Fitting a nanobody to 7-cyano-7-deazaguanine synthase

How can one binder cover a surface where hydrophobic side chains, charged groups and exposed backbone lie side by side? Burying the oily parts is favorable, but polar groups that lose their water need new partners. That is the problem posed by this site on 7-cyano-7-deazaguanine synthase from Bacillota.

Target sequence: MKMVLFSGGVDSSTCLAMAKETGDSVMTVSFDYGQRHNEQELEAAKKVAKYYDVEQINIDLKDIFKHGNSSLTDLSLEVSEGDYAEQENANTEVEFRNGIFISVLASLAMQYKVDEIYFGAHKDDSGVIYPDCSPEFVKAMGEAINVGSRGKVSLQVPFLNKTKTELVAYGKSIGVPYHLTYSCYNGTNPPCGKCGTCIDREKAFLANGLDREGHYAED

The binder is a 121-residue nanobody, which starts as: EVQLVESGGGLVQPGGSLRLSCAASGFTFRSYAMSWVRQAPGKGLEWVATITGSGAFRDYVDSVKGRFTISRDNAKKSLYLQMNSLRAEDTAVYYCAKTLYLGLPDVFDYRGQGTLVTVSS

Co-folded model of the target and the binder:
């Protein structure tokens, strides 16, 4: 059995599809951490999980992040706009978020006797915007999880050395239903098109012949 | 218990080819990504290539792209590395490994005893 850190976005849905490719049972873990986009994220996660016929576990972490200064958890702040590579100071960082998420997955994996947990970090996050998805972070967390589980749990980060475009190219080749996914940090419907994650999604989809909504071009 | 047995190494001239094999047992082979790693004399381990359980995702270190091809046969529980256009810098002991991290190719839980590849005139 495999476990996937799952938001219903592009990256985590591609990890879910990869985990399902072997015919193993897969379970997903999603978090409510007080994010403004939680409703749309959760709805997308349900749709993708139903498509793959996988179990969803939802964890409430709202009390953990309520004291931070992130635009994702403080509705009085506006979400930063523009390409992540062009943003001087993205205000969407939530303190050590992926560290907390991966630690919760490691504990659940030990309880369910799951030996692999999947994390969808990739290299074209510019490497400087979110330190809790860097290669150095992933290496340190992977070692800690392996030691802390007596070698029973491993962290899998299949796209760490890949761009989002390359990640989507792989997902396209295995039929990921990208039109069911959601990426907007503003939590709007339709997506805002202006935040960093909307821009990354559009770039990766365009490069692979998908529209902004994630539909494949028919030939 | 996990057992990995590499074979197919040998002495080859530059520009030559070899095919490495790895026989796997003791785990559900199709469920796990597999990697080739190598260790040149006096050097640390270097990741060479990774293939997912289904074979749908493959990745290579830049120095071997276009020259090496990783493949697997899940029915035979076997992993392969086709090495073409071999160079002196490819000289190493080659190990197959049950991959710990698909994204962290320099950390591996399990590997075999290795097979020596020597590329020399």
């Amino acid at each position: 059995m495999k476990m996937v850190l799952f938001s219903g976005g592009v990256d985590s849905s591609t990890c879910l599809a990869m985990a399902k490719e072997t015919g193993d049972s897969v379970m997903t873990v999603s978090f409510d951490y007080g994010q403004r986009h939680n409703e749309q994220e959760l709805e997308a996660a349900k749709k993708v999980a139903k498509y793959y016929d996988v179990e969803q576990i939802n964890i409430d972490l709202k009390d953990i992040f309520k004291h931070g200064n992130s635009s994702l958890t403080d509705l009085s702040l506006e979400v930063s706009e523009g390409d992540y590579a062009e943003q001087e100071n993205a205000n969407t960082e939530v303190e050590f978020r992926n560290g907390i998420f991966i630690s919760v997955l490691a504990s659940l994996a030990m309880q369910y006797k799951v030996d692999e947990i999947y994390f969808g970090a990739h290299k074209d996050d510019s490497g400087v915007i979110y330190p809790d998805c860097s290669p150095e972070f992933v290496k340190a967390m992977g070692e800690a999880i392996n030691v802390g589980s007596r070698g029973k749990v491993s962290l899998q980060v299949p796209f760490l050395n890949k761009t989002k475009t390359e990640l989507v190219a792989y997902g396209k080749s295995i039929g990921v239903p990208y039109h069911l996914t959601y990426s907007c940090y503003n939590g709007t419907n339709p997506p805002c098109g202006k935040c960093g994650t909307c821009i990354d999604r559009e770039k990766a989809f365009l490069a692979n012949g998908l529209d902004r909504e994630g539909h494949y071009a028919e030939d | 218990e996990v057992q990995l047995v590499e074979s197919g190494g040998g002495l080859v001239q530059p520009g030559g080819s070899l095919r490495l094999s790895c026989a796997a047992s003791g785990f559900t082979f199709r469920s796990y990504a597999m990697s080739w790693v190598r260790q040149a004399p006096g050097k640390g381990l270097e990741w060479v290539a990774t293939i997912t359980g289904s074979g749908a995702f493959r990745d290579y270190v830049d120095s071997v792209k276009g020259r090496f091809t990783i493949s697997r046969d899940n029915a035979k529980k076997s992993l392969y590395l086709q090495m073409n256009s071999l160079r002196a810098e490819d000289t190493a002991v080659y190990y197959c490994a049950k991959t710990l991290y698909l994204g962290l190719p320099d950390v591996f839980d399990y590997r075999g005893q290795g097979t020596l590849v020597t590329v020399s005139s």

All structures and binding outcomes here come from prediction, and none has been measured. Residues are numbered sequentially along each chain, not by an antibody scheme.

The nanobody uses all three binding loops. CDR1 meets the target's Lys2, Asp24, Asp115 and Glu116, CDR2 covers the area around Met18 and Glu21, and CDR3 runs along the strand from Ser154 to Gln156. Each candidate makes one swap in the working design, the best so far, and only an improvement is carried forward.

What is the verdict on Gly103Val, in the binder's CDR3?

Result: Detrimental, by prediction. The glycine lightly brushes the target's Val157, Pro158, Leu160 and Asn161, and with valine no reliable binding arrangement emerges. A branched side chain may not fit so near this target loop.

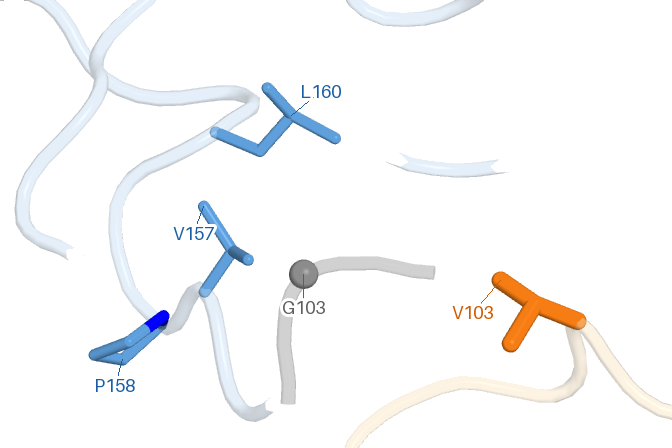
Gly103Val laid onto the earlier pose, with the old residue gray, the new one orange and the target's Val157, Pro158 and Leu160 blue. Each close-up shows one of several predicted models, with close polar atoms joined by dashes; the text counts only contacts that most of the models share.

Is binding preserved with Pro105Leu, also in CDR3?

Result: No, predicted binding is reduced. Proline only grazes the target's Asn161, yet the leucine candidate cannot be placed with confidence. So faint a contact explains little, though proline's rigid ring may help shape the loop.

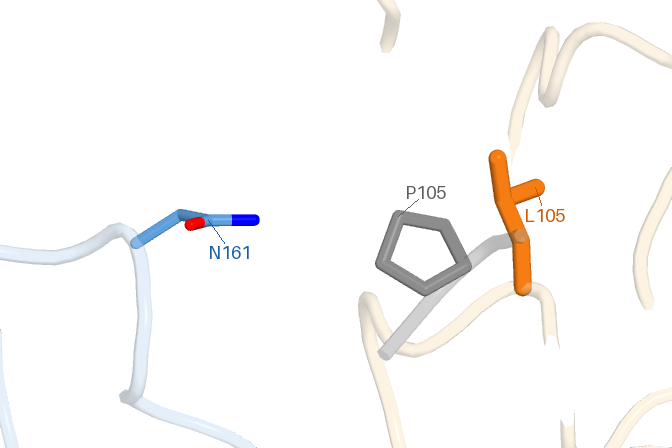
Pro105Leu laid onto the earlier pose, beside the target's Asn161.

Would Leu102Arg, in CDR3, count as an affinity-maturing swap?

Result: No, it sharply erodes predicted affinity. Leucine rests against the target's Gln156 and Pro158 while its backbone hydrogen-bonds to Gln156. Arginine yields no dependable complex, plausibly because it puts a long, charged group where nonpolar packing is needed.

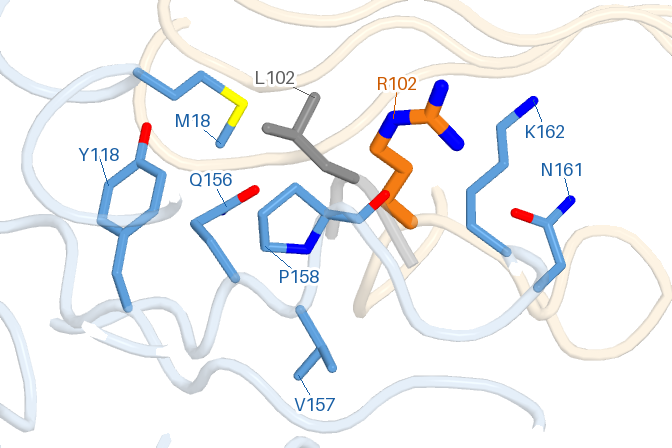
Leu102Arg among target residues including Gln156, Val157 and Pro158.

Does Ser54Ile, in CDR2, make the binder stickier?

Result: No, it is predicted to be less sticky. Serine lies against the target's Glu21 and hydrogen-bonds to it, whereas the isoleucine candidate's placement is uncertain. A bulky hydrocarbon may be hard to accommodate beside that glutamate.

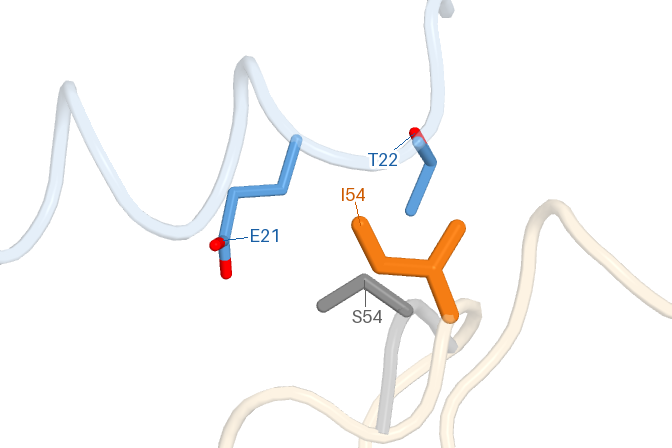
Ser54Ile beside the target's Glu21 and Thr22.

Would you expect Gly103Arg, in CDR3, to help the binder engage?

Result: No, it is predicted to hinder engagement severely. Glycine's light touch on the target loop around Pro158 gives way to a complex too uncertain to interpret. As with valine, crowding or lost backbone freedom is a reasonable guess.

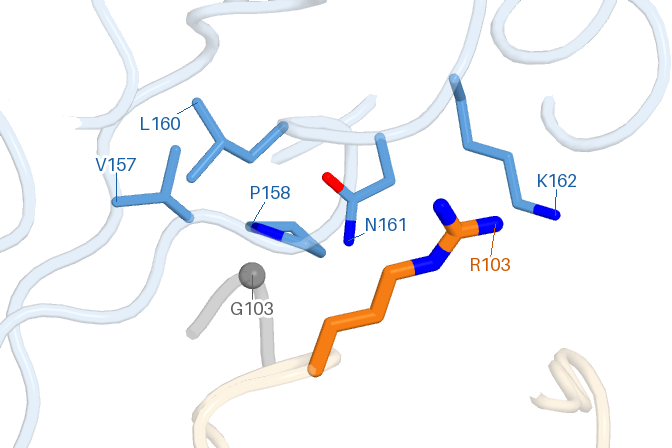
Gly103Arg laid onto the earlier pose, with the target's Val157, Pro158, Leu160, Asn161 and Lys162.

Should Ser54Gly, in CDR2, bind worse than the working design?

Result: No, it is predicted to bind better, and the swap is kept. Glycine gives up the hydrogen bond to the target's Glu21 and only skims Glu21 and Thr22. Elsewhere, the binder's Arg30 gains a salt bridge to the target's Asp24, while its Tyr101 loses contacts with the target's Gly142 and Leu155. Removing the side chain may let the binder settle more comfortably.

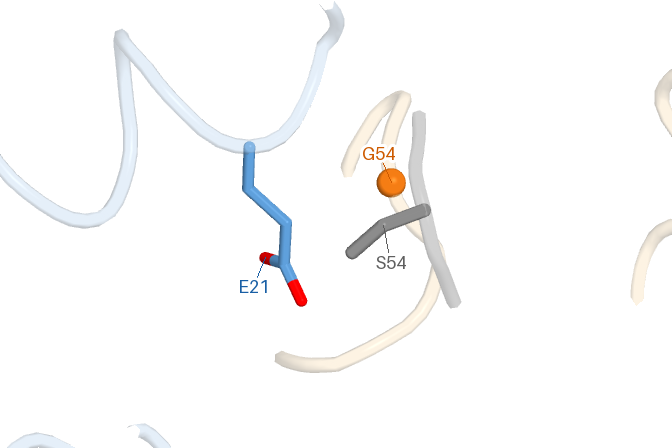
Ser54Gly beside the target's Glu21.

What is the verdict on Phe57Met, in CDR2?

Result: Neutral in the prediction, so phenylalanine stays. Both side chains cover the target's Met18, Phe159 and Tyr170, with methionine trading Lys162 for Pro158. The binder's Ala56 gains packing against the target's Tyr170 and its Tyr101 regains the target's Gly142, but its Leu102 loses packing against the target's Gln156. A flexible hydrophobic chain seems an adequate substitute for the ring.

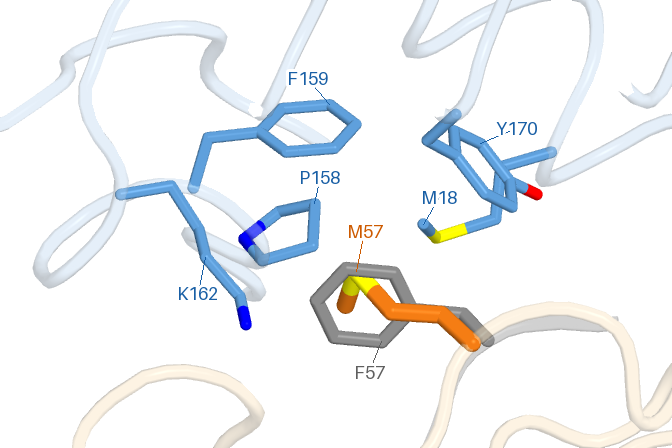
Phe57Met with the target's Met18, Pro158, Phe159, Lys162 and Tyr170.

Is binding preserved with Tyr32Lys, in CDR1?

Result: Preserved and improved, by prediction, so Lys32 joins the working design. Tyrosine hydrogen-bonds to the target's Asp115 and leans on Glu116, while lysine forms salt bridges with both. A positive charge suits these neighboring acids and probably explains the gain, although the binder's Tyr101 also recovers its hydrogen bond and packing with the target's Gly142.

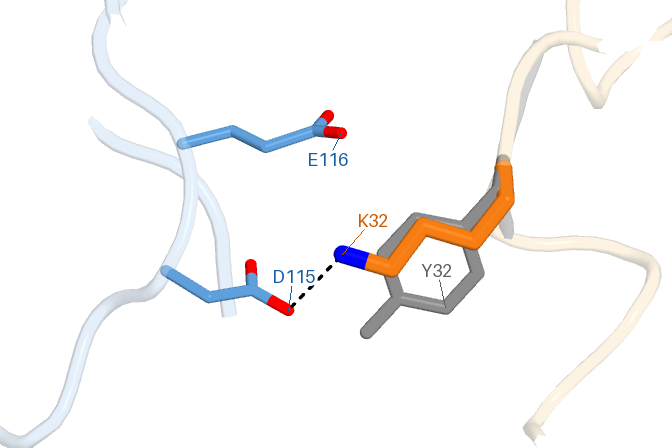
Tyr32Lys with the target's Asp115 and Glu116.

Would Phe57Tyr, in CDR2, mature the binder's affinity?

Result: No, predicted affinity stays flat, and phenylalanine remains. Tyrosine keeps the packing against the target's Met18, Phe159 and Tyr170 but loses that against Lys162, which now has the binder's like-charged Lys65 nearby. The added hydroxyl brings no evident benefit.

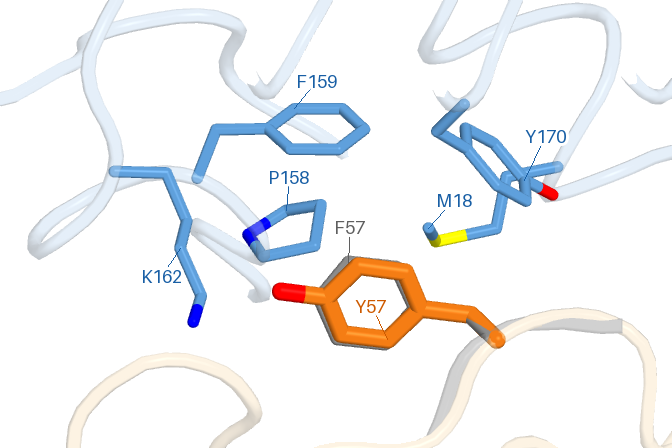
Phe57Tyr with the target's Met18, Pro158, Phe159, Lys162 and Tyr170.

Does Leu100Val, in CDR3, make the binder stickier?

Result: No, it is modelled as less sticky. Either residue hydrogen-bonds through its backbone to the target's Gln156, and the binder's Thr52 and Ala56 even gain hydrogen bonds to the target's Glu21. The contacts do not explain this loss.

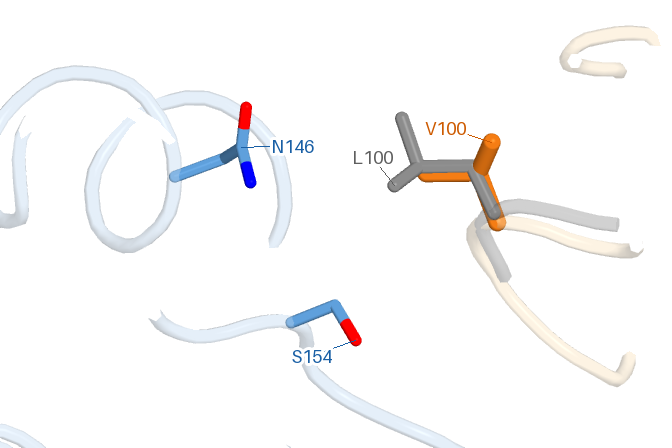
Leu100Val near the target's Asn146 and Ser154.

Would you expect Ala56Ser, in CDR2, to help engagement?

Result: Yes, it is predicted to help, and Ser56 is carried forward. Alanine scarcely reaches the target's Glu21, Tyr170 and Ile174. Serine hydrogen-bonds to Glu21 and Tyr170 and nestles against the tyrosine. Its hydroxyl, able to both donate and accept, appears to satisfy these partners with little extra bulk.

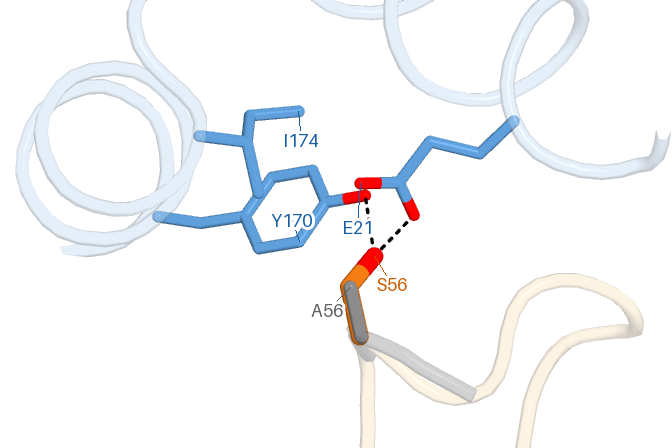
Ala56Ser with the target's Glu21, Tyr170 and Ile174.

Should Ser56Ile, at the same position, bind worse than the working design?

Result: Yes, its predicted binding is worse. Isoleucine presses against the target's Glu21 and Ile174 but cannot make serine's hydrogen bonds to Glu21 and Tyr170. With alanine also trailing serine, this position seems to reward a small polar group.

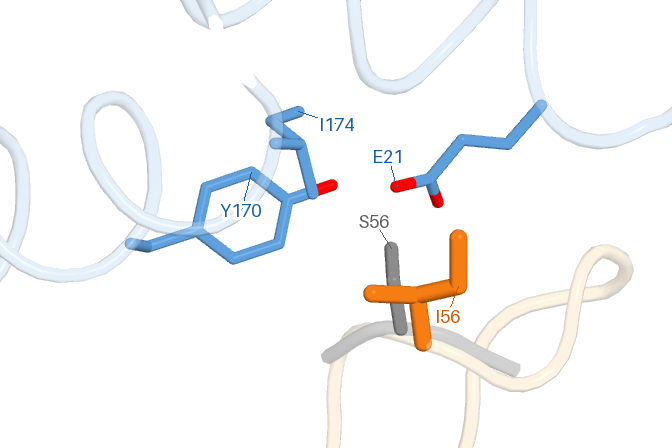
Ser56Ile with the target's Glu21, Tyr170 and Ile174.

What is the verdict on Leu104Val, in CDR3?

Result: Detrimental to predicted binding. Leucine spans the target's Val138, Lys139 and Leu160, while the shorter valine retains only Lys139, suggesting that reach matters. The binder's Gly103 also loses a backbone hydrogen bond that it makes by now to the target's Asn161. Its Tyr101 shifts from the target's Gly142 to Asn146, and its Leu100 gains a backbone hydrogen bond to the target's Ser154.

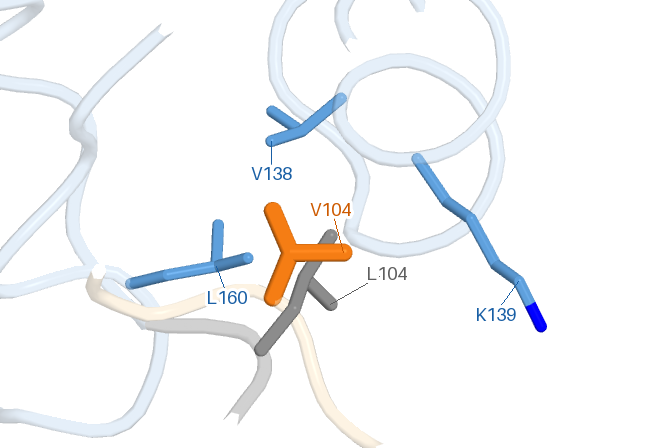
Leu104Val with the target's Val138, Lys139 and Leu160.

Is binding preserved when Gly54Ser restores the original CDR2 residue?

Result: No, computed binding is reduced. Where glycine only skims the surface, serine recovers its packing and hydrogen bond with the target's Glu21. The preference for glycine thus holds with Lys32 and Ser56 in the binder, and the bond apparently does not repay the cost of fitting a side chain here.

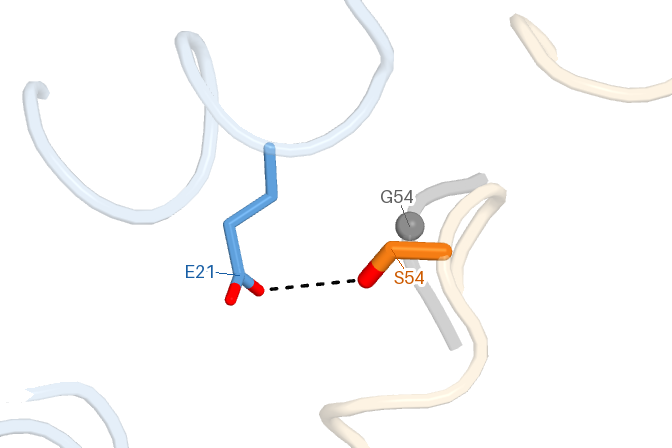
Gly54Ser beside the target's Glu21.

Would Gly103Leu, in CDR3, count as affinity maturation?

Result: No, it erodes predicted affinity. Leucine finds packing against the target's Val138, but the backbone hydrogen bond to Asn161 disappears and the binder shifts. Its Leu100 trades a hydrogen bond to the target's Gln156 for packing against Gln156 and Pro158, and its Tyr101 leaves the target's Gly142. As valine and arginine suggested, a sizable side chain here seems to unseat the loop.

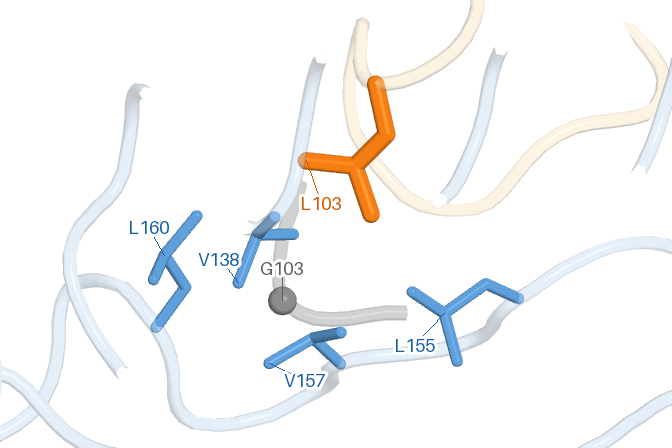
Gly103Leu, with the old binder laid onto the new pose near the target's Val138, Leu155, Val157 and Leu160.

Does Leu100Tyr, in CDR3, make the binder stickier?

Result: No, it is expected to be less sticky. Tyrosine hydrogen-bonds to the target's Asn146 and rests on Ser154, but leucine's backbone bond to Gln156 is lost, as is the bond from the binder's Tyr101 to the target's Gly142 backbone. That may be a poor exchange, though it cannot be the whole story here, since valine keeps those bonds and also falls short.

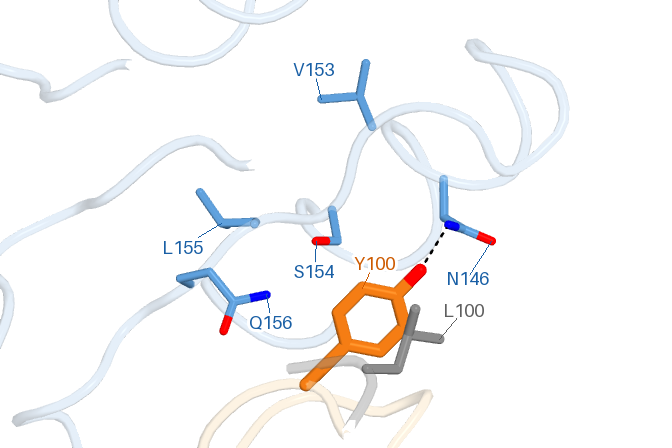
Leu100Tyr with target residues including Asn146, Ser154 and Gln156.

Would you expect Gly54Lys, in CDR2, to help engagement?

Result: No, it is predicted to hinder it greatly. Lysine lies against the target's Glu21, which glycine only brushes, without forming a salt bridge. The binder's Ser56 loses its packing against the target's Tyr170, although its Leu100 gains a backbone hydrogen bond to the target's Ser154. Limited room would fit the results for serine, isoleucine and lysine alike.

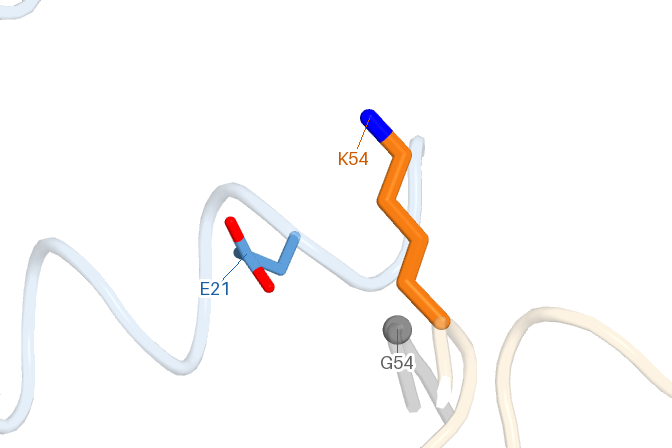
Gly54Lys beside the target's Glu21.

The best design overall carries Tyr32Lys, Ser54Gly and Ala56Ser. It is predicted to bind far better than the starting nanobody, and its interface is modelled with confidence.

Final sequence: EVQLVESGGGLVQPGGSLRLSCAASGFTFRSKAMSWVRQAPGKGLEWVATITGGGSFRDYVDSVKGRFTISRDNAKKSLYLQMNSLRAEDTAVYYCAKTLYLGLPDVFDYRGQGTLVTVSS

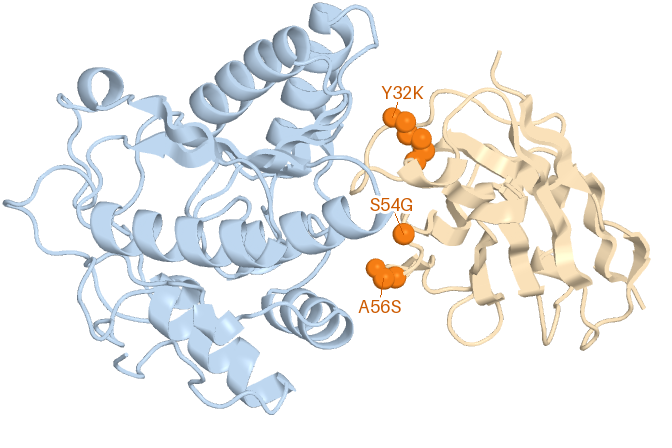
The final complex, with the target pale blue, the binder pale orange and the side chains that differ from the start as orange spheres.

What does this target want from a binder? In CDR1, the predictions favor positive charge, with Lys32 facing the target's Asp115 and Glu116, and Arg30 facing its Asp24. In CDR2, they favor glycine at 54, a small hydroxyl at 56 for the target's Glu21 and Tyr170, and a large hydrophobic group at 57 over its Met18, Phe159 and Tyr170, where phenylalanine, methionine and tyrosine do about equally well. The binder's Asp59, never swapped, pairs with the target's Lys162.

In CDR3, the predictions favor the original loop. Leu100 and Leu102 offer backbone hydrogen bonds to the target's Gln156, Tyr101 meets its Gly142, Gly103 bonds to its Asn161, and Leu104 reaches across its Val138, Lys139 and Leu160. They disfavor added bulk at binder positions 54 and 103, isoleucine at 56, arginine at 102, valine or tyrosine at 100, valine at 104, and leucine in place of Pro105. Neither an extra hydrogen bond nor a nearby opposite charge guarantees better predicted binding.